# Substitutions in a minibinder against methionyl-tRNA formyltransferase

The target is methionyl-tRNA formyltransferase from Bacteroidota, possibly a single domain of it.

Target sequence: MVKTVKAIASGVYPSEKQDFSQELKPAPKIFKETCKIDWQKDAKTIHDFVRGLSPYPAAWTILDGKVLKIFETEIVNEEFPDMDNKAFEDFTLKTDHKKQLLIQTSNGYLAIKSLQLEGKKRMTTDEFLRGYRFQ

Starting binder: HHHHEEEEEEEEEEEEERFRNRYGLLFLMAFRRLLEILQEKGELPSELSEEQLDRLLYRTYERLMARREEIKSDEDFMNIFPRIMIEVVREEQ

This is the structural model for those sequences.
């Protein structure tokens, strides 16, 4: 980590401004795991975590092998009938495939309100569900 | 002699990792908050590219790390961090 941080630091060379952009390193690499959502924590903790990092650098999780950034959540205190359950490596979700995407926490669900799948634009959950097909 | 050099580098790497584990999330959240404030005040553009944000984050963290021995608590962090970030922002103008 010291070597990684120093390498990131040295990527900003003081000697030659012309090569400045060529030595830029992605600083968030050392913080990538720091921003990963731990779905085993309670809903309030995750909600605050997401809010505290939104919109930059953004909290993230993995959906179907792709990075999913989550920008807004809402704590849900009710159960919703007629939703499909899907289990993924990092979490279990419920969805009606139209408006609701709920992710299980240690003590209930968080509704995802705003997100960005790797390679796509940031969008609302209902926009995402119109185009995304779960495996 | 080689053992001393490797041992010193490993110890510093462990210290920096401990610092990041202890203060990394606080740094990220404080950066996001102060970034928002500076953008609202017009001290930074309301839209920055991911590359520009990454660079600002990286330079701020580097400077914070150079002063890590001054930070023994969240209070120390909160007293020192804002000045560091503002200095970095002003240097880029």
């Amino acid at each position: 980590m010291v070597k990684t941080v120093k390498a990131i630091a040295s990527g900003v060379y003081p000697s030659e401004k012309q090569d400045f952009s060529q030595e830029l390193k992605p600083a968030p690499k050392i913080f990538k795991e720091t921003c990963k959502i731990d779905w085993q924590k309670d809903a309030k903790t995750i909600h605050d975590f997401v809010r505290g990092l939104s919109p930059y650098p953004a909290a993230w999780t993995i959906l179907d092998g792709k990075v999913l950034k989550i920008f807004e959540t809402e704590i849900v205190n009710e159960e919703f009938p007629d939703m499909d359950n899907k289990a993924f490596e990092d979490f279990t979700l419920k969805t009606d495939h139209k408006k609701q995407l709920l992710i299980q926490t240690s003590n209930g669900y968080l509704a995802i309100k705003s997100l960005q799948l790797e390679g796509k634009k940031r969008m609302t959950t209902d926009e995402f569900l119109r185009g995304y097909r779960f495996q | 002699h080689h053992h001393h050099e490797e041992e010193e580098e490993e110890e510093e790497e462990e210290e920096e990792e401990r610092f990041r584990n202890r203060y990394g999330l606080l740094f990220l959240m404080a950066f996001r908050r102060l970034l928002e404030i500076l953008q609202e005040k017009g001290e930074l553009p309301s839209e920055l590219s991911e590359e520009q944000l990454d660079r600002l984050l990286y330079r701020t963290y580097e400077r914070l790390m150079a002063r890590r021995e001054e930070i023994k608590s969240d209070e120390d962090f909160m007293n020192i961090f804002p000045r560091i970030m503002i200095e970095v922002v002003r240097e880029e103008q």

All structures and binding effects described here are computed, not measured.

## Step 1: L25M and Y61D

In the L25M/Y61D variant, predicted binding is far weaker than in the starting design, which remains the lead. In binder helix 1, Leu25 touches the target's Thr34, Phe49 and Leu53, while methionine keeps only Phe49. In helix 2, replacing Tyr61 with aspartate loses target Ile30 but retains Phe31. Thinner hydrophobic contact and a charge beside nonpolar residues could both contribute.

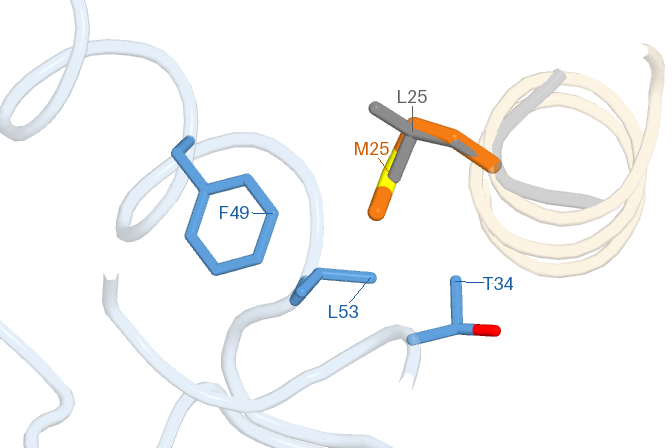
L25M beside target Thr34, Phe49 and Leu53, with the old side chain gray, the new one orange and target residues blue. Throughout, dashed lines are the polar contacts of just the one model drawn; the text counts only contacts that most of the models share.

## Step 2: R20Y and D54N

R20Y with D54N makes predicted binding stronger, and both are carried forward. In binder helix 1, Arg20 touches only target Phe31. Tyrosine adds contact with Ile30 and hydrogen bonds to its backbone and to Thr34, plausibly because a hydroxyl-bearing ring suits this partly polar patch. In helix 2, Asn54 keeps aspartate's hydrogen bonds to target Tyr56 but loses Pro28.

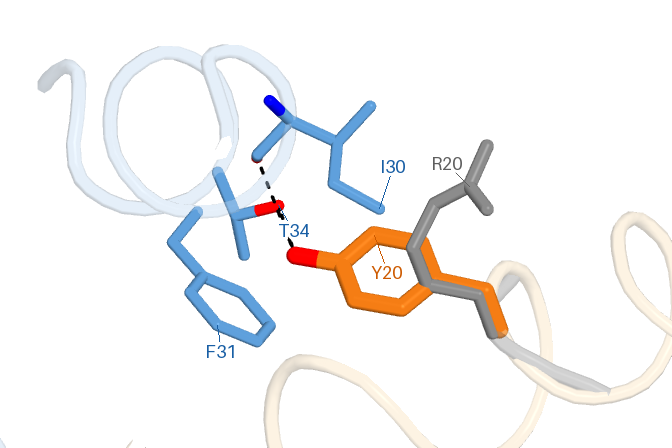
R20Y with target Ile30, Phe31 and Thr34.

## Step 3: E43D and E92Q

Judged against the current lead, E43D with E92Q confers essentially no change in predicted binding, and neither is kept. Binder position 43 lies in a loop and position 92 in helix 3. Neither engages the target consistently before or after, which fits the tolerance of a shorter acid and a lost charge.

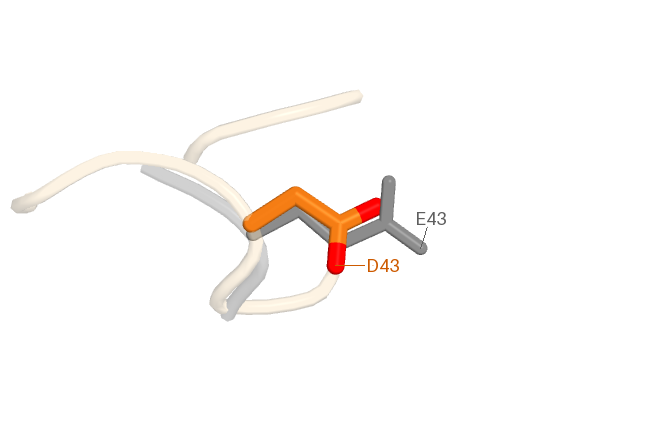
E43D, with no target residue near enough to draw.

## Step 4: Y20E and R90Q

Relative to the current lead, Y20E with R90Q makes the modelled interaction far weaker. Glutamate at binder position 20 still touches target Ile30, but gives up Phe31 and tyrosine's hydrogen bonds. Position 90, in helix 3, has no lasting target contact in either form, so losing the ring is the likelier cause.

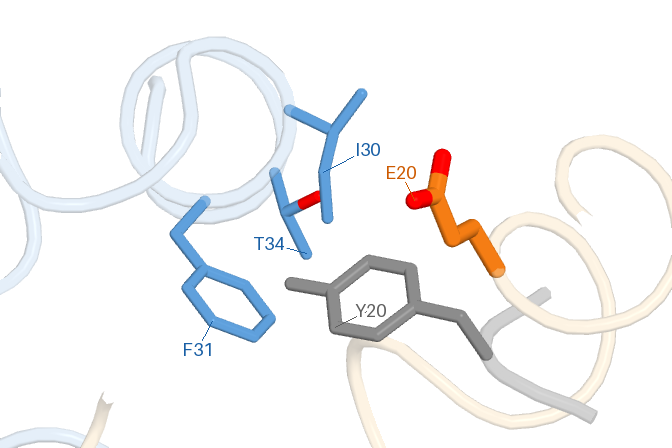
Y20E with target Ile30, Phe31 and Thr34.

## Step 5: G42Q and L48I

On this prediction, G42Q with L48I would make binding weaker. Both are binder loop positions with no persistent hold on the target before or after, so contacts do not explain the loss. Replacing flexible glycine or adding a branch near the backbone might alter the loop's shape.

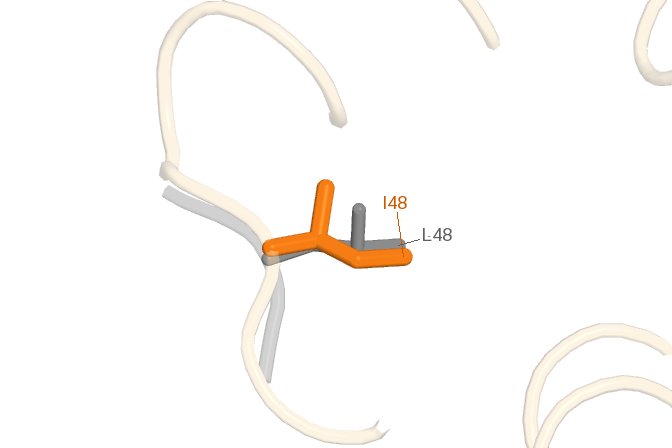
L48I, with no target residue within drawing range.

## Step 6: L48I and Y58F

In the L48I/Y58F variant, predicted binding is far weaker than in the current lead. Binder Ile48 again has no regular target partner. In helix 2, Tyr58 touches target Pro28, and phenylalanine adds Glu23, Leu24, Ala27 and Phe31 as the binder repositions. More contact need not mean a better fit. L48I appears in both this step and the last, but is never tested alone.

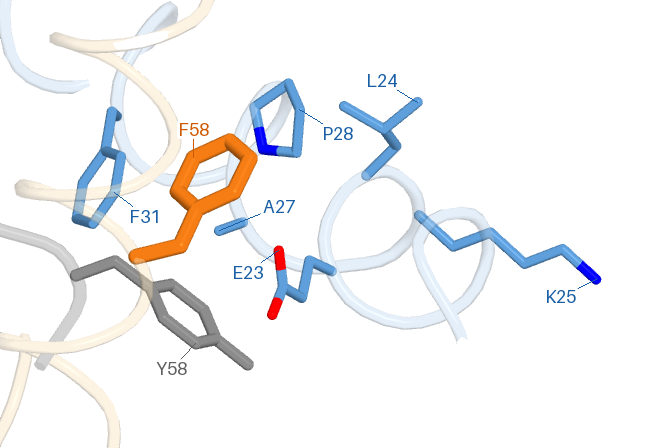
Y58F among target Glu23, Leu24, Lys25, Ala27, Pro28 and Phe31.

## Step 7: L25R and M29I

L25R with M29I makes predicted binding far weaker, and the variant cannot be placed reliably on the target. In the current lead, binder Leu25 meets target Thr34 and Phe49, while Met29, a helical turn away, meets Phe49, Gly52 and Leu53. Arginine brings charge to this largely hydrophobic patch and isoleucine changes the shape offered to it, though neither effect can be confirmed.

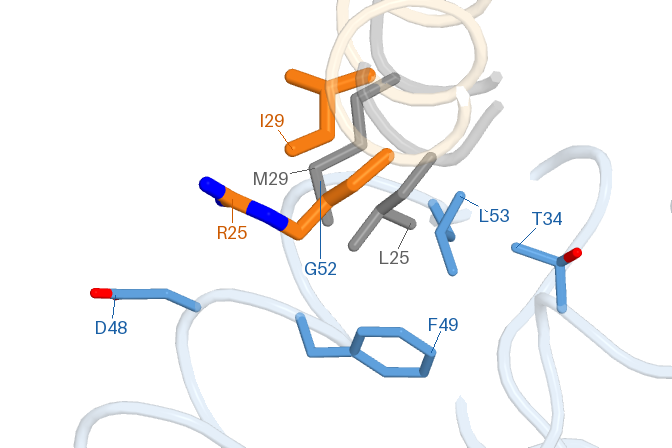
L25R and M29I laid onto the earlier pose, near target Thr34, Asp48, Phe49, Gly52 and Leu53.

## Step 8: R32S and L48V

Judged against the current lead, R32S with L48V confers improved predicted binding, and both join the lead. In binder helix 1, Arg32 hydrogen-bonds to the backbone of target Gly52 and touches Leu53 and Ser54. Serine instead bonds to the backbone of Ser54 and Tyr56, so a short polar side chain may fit this target loop better. Binder Val48 has no sustained target contact, but an indirect contribution remains possible.

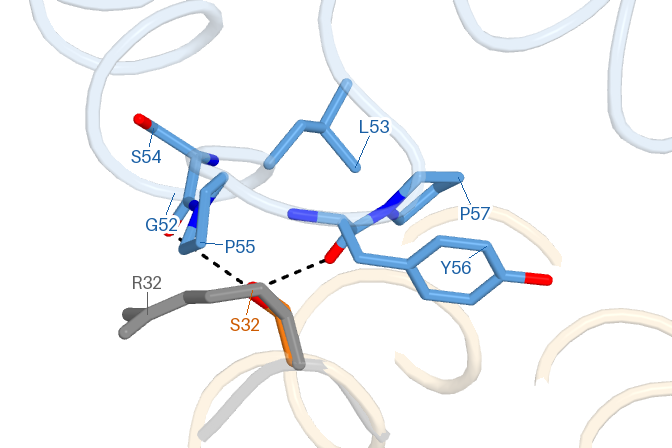
R32S beside the target stretch from Gly52 to Pro57.

## Step 9: Y20N and L35I

Relative to the current lead, Y20N with L35I makes the computed interaction weaker. Binder Asn20 touches target Ile30 alone, apparently too short to reproduce tyrosine's hydrogen bonds and Phe31 contact. Farther along helix 1, isoleucine loses Leu35's contact with target Tyr56, and binder Leu53 loses its backbone hydrogen bond to that residue. Either site could account for the decline.

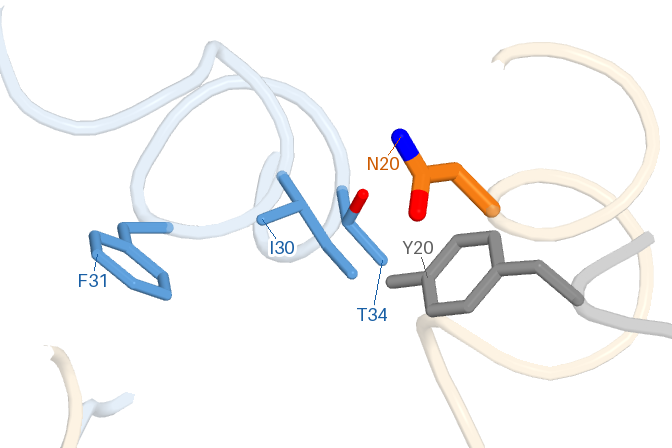
Y20N with target Ile30, Phe31 and Thr34.

## Step 10: E16K and M29N

On this prediction, E16K with M29N would leave binding about the same, so the lead stands. Position 16, in binder helix 1, stays free of regular target contacts. Asn29 keeps target Gly52 but loses Phe49 and Leu53. Meanwhile binder Arg33 gains a hydrogen bond to the backbone of target Arg51, and binder Tyr58 touches target Pro28. These gains may compensate, or methionine may simply be dispensable.

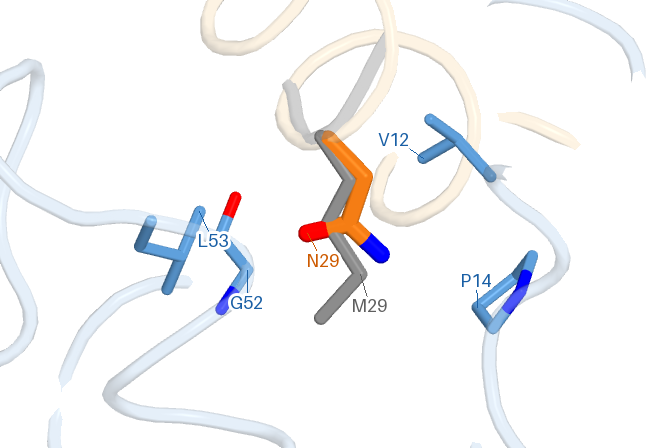
M29N near target Val12, Pro14, Gly52 and Leu53.

## Step 11: N54D and A66E

In the N54D/A66E variant, predicted binding is about as strong as in the current lead, which is retained. Binder Asp54 hydrogen-bonds to target Tyr56 just as asparagine does, while position 66 in helix 2 remains unengaged. That this reversal is tolerated suggests R20Y drove the gain in step 2, although the background now differs.

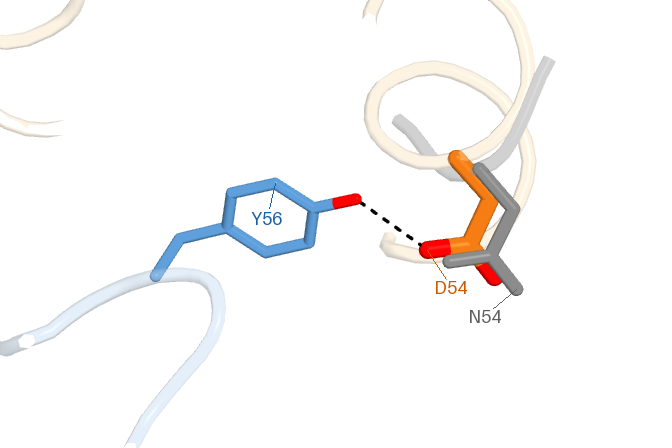
N54D beside target Tyr56.

## Step 12: E12Y and E16A

E12Y with E16A makes predicted binding no different to speak of, and neither is adopted. In binder helix 1, Glu12 touches target Val2, a contact that tyrosine loses, and alanine at 16 finds no steady partner. The Val2 contact therefore seems peripheral.

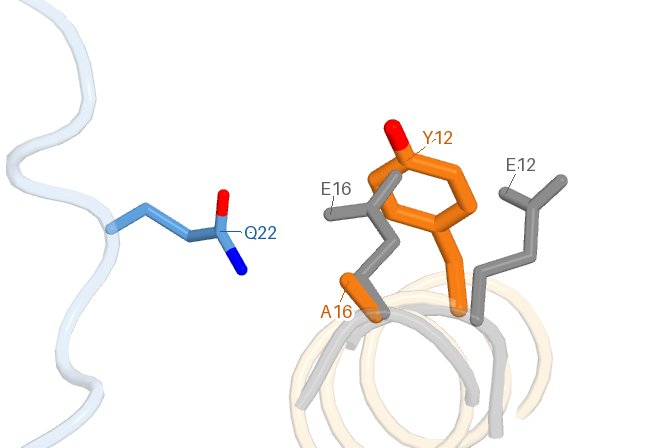
E12Y and E16A near target Gln22.

## Step 13: Y20H and E50D

Judged against the current lead, Y20H with E50D confers greatly diminished predicted binding. Binder His20 preserves tyrosine's contacts and hydrogen bonds with target Ile30, Phe31 and Thr34. In helix 2, however, Asp50 loses Glu50's salt bridge to target Lys69. Aspartate has the same charge but is one carbon shorter, so insufficient reach is a plausible cause, though histidine may also carry a cost.

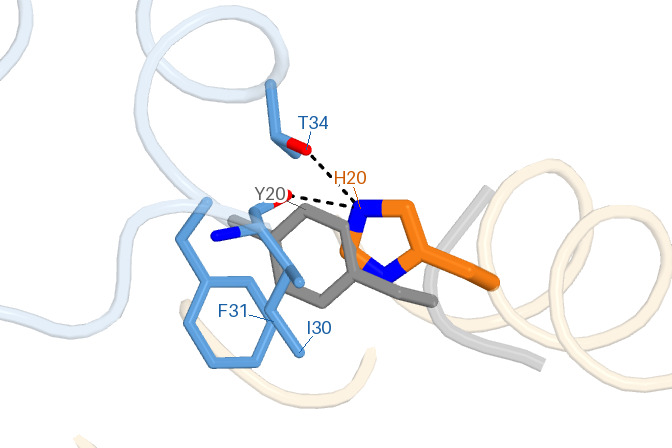
Y20H with target Ile30, Phe31 and Thr34.

## Step 14: E12R and E16Y

Relative to the current lead, E12R with E16Y makes the modelled interaction neither clearly stronger nor weaker, and the lead is unchanged. Binder Arg12 loses target Val2, while Tyr16 picks up target Leu24. The binder also settles against target Phe20 and Val12, but these added contacts bring no evident advantage.

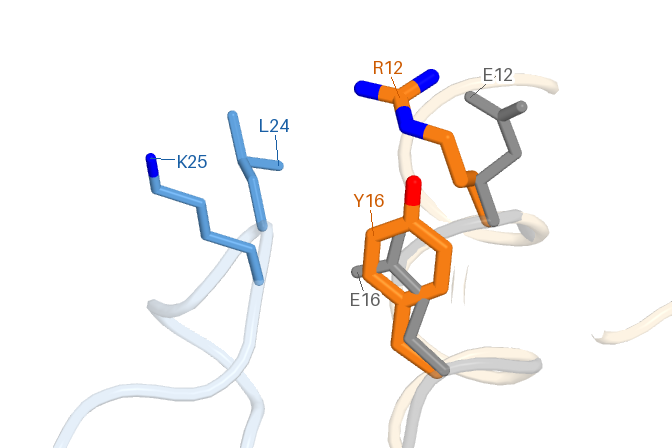
E12R and E16Y near target Leu24 and Lys25.

## Step 15: L28I and E50Q

On this prediction, L28I with E50Q would make binding far weaker. In binder helix 1, isoleucine at 28 keeps target Phe31 and trades Thr34 for Cys35, Leu53 and Pro57, while binder Ser32 loses its bond to target Ser54. Neutral Gln50 forfeits the Lys69 salt bridge and only grazes target Tyr56. The echo of step 13 points toward the salt bridge, without clearing L28I.

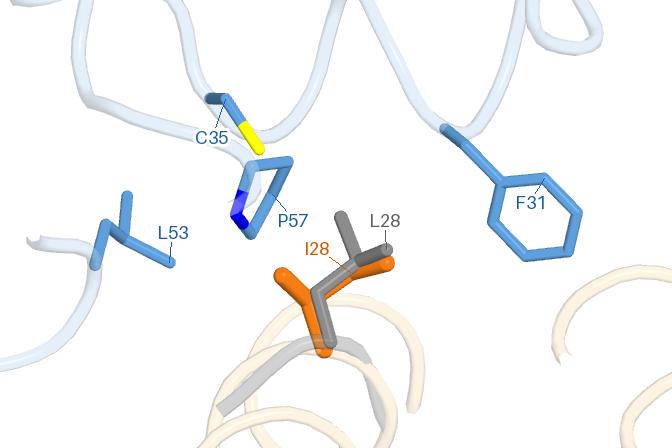
L28I among target Phe31, Cys35, Leu53 and Pro57.

## Step 16: E16K and L35F

In the E16K/L35F variant, predicted binding is weaker than in the current lead. Binder Lys16 again has no consistent partner, and Phe35 touches target Tyr56 as leucine does. Yet binder Leu53 and Asn54 lose their backbone hydrogen bonds to Tyr56, and Glu50 loses target Lys69. Since E16K was tolerated in step 10, the bulkier ring probably displaces helix 2.

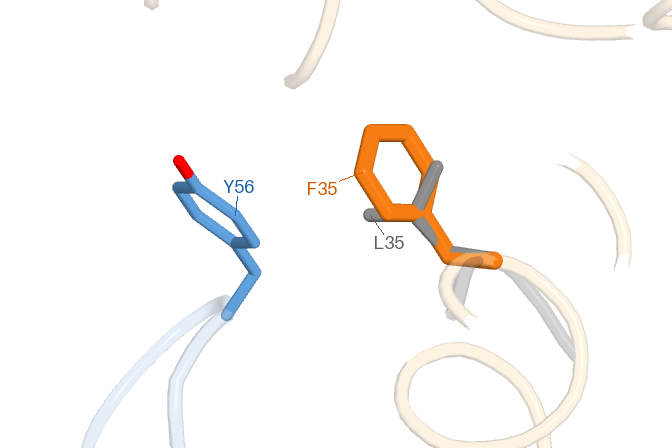
L35F beside target Tyr56.

## The final design

The best design is the lead from step 8, carrying R20Y, R32S, L48V and D54N. Its predicted binding is far stronger than the starting design's, and its interface is modelled with confidence.

Final binder: HHHHEEEEEEEEEEEEERFYNRYGLLFLMAFSRLLEILQEKGELPSEVSEEQLNRLLYRTYERLMARREEIKSDEDFMNIFPRIMIEVVREEQ

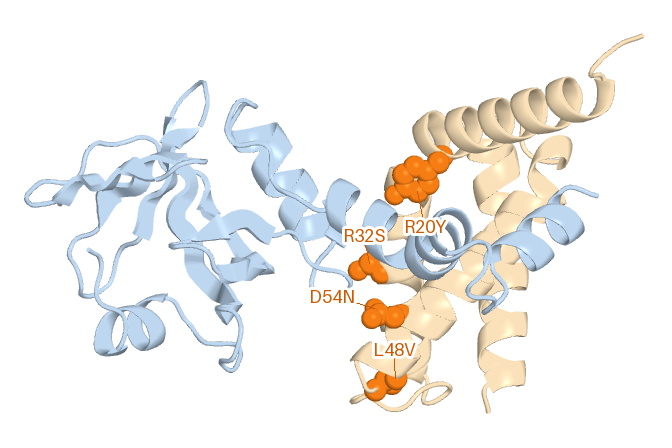
The final complex, with the target pale blue, the binder pale orange and side chains that differ from the start as orange spheres.

## What this target wants from a binder

Because substitutions came in pairs, single-position preferences are inferences. Around target Ile30, Phe31 and Thr34, the predictions favor a hydrogen-bonding ring at binder position 20, with tyrosine the best supported. Leucines at binder 25 and 28 cover the neighboring surface of target Phe31, Thr34 and Phe49, and binder Phe27, Leu57 and Tyr61 complete the contact with Phe31.

At the target's Ser54 to Tyr56 loop, they favor a small hydrogen-bonding residue such as serine at binder 32, leucine at 35, and asparagine or aspartate at 54, with the backbone bonds to Tyr56 intact. Opposite target Lys69, they favor glutamate at binder 50, for both charge and reach.

The predictions disfavor variants with glutamate or asparagine at binder 20, methionine or arginine at 25, isoleucine or phenylalanine at 35, a shortened or neutral residue at 50, or aspartate at 61. L28I, L48I and Y58F also deserve caution, while binder positions 12, 16, 43, 66 and 92 appear tolerant of change.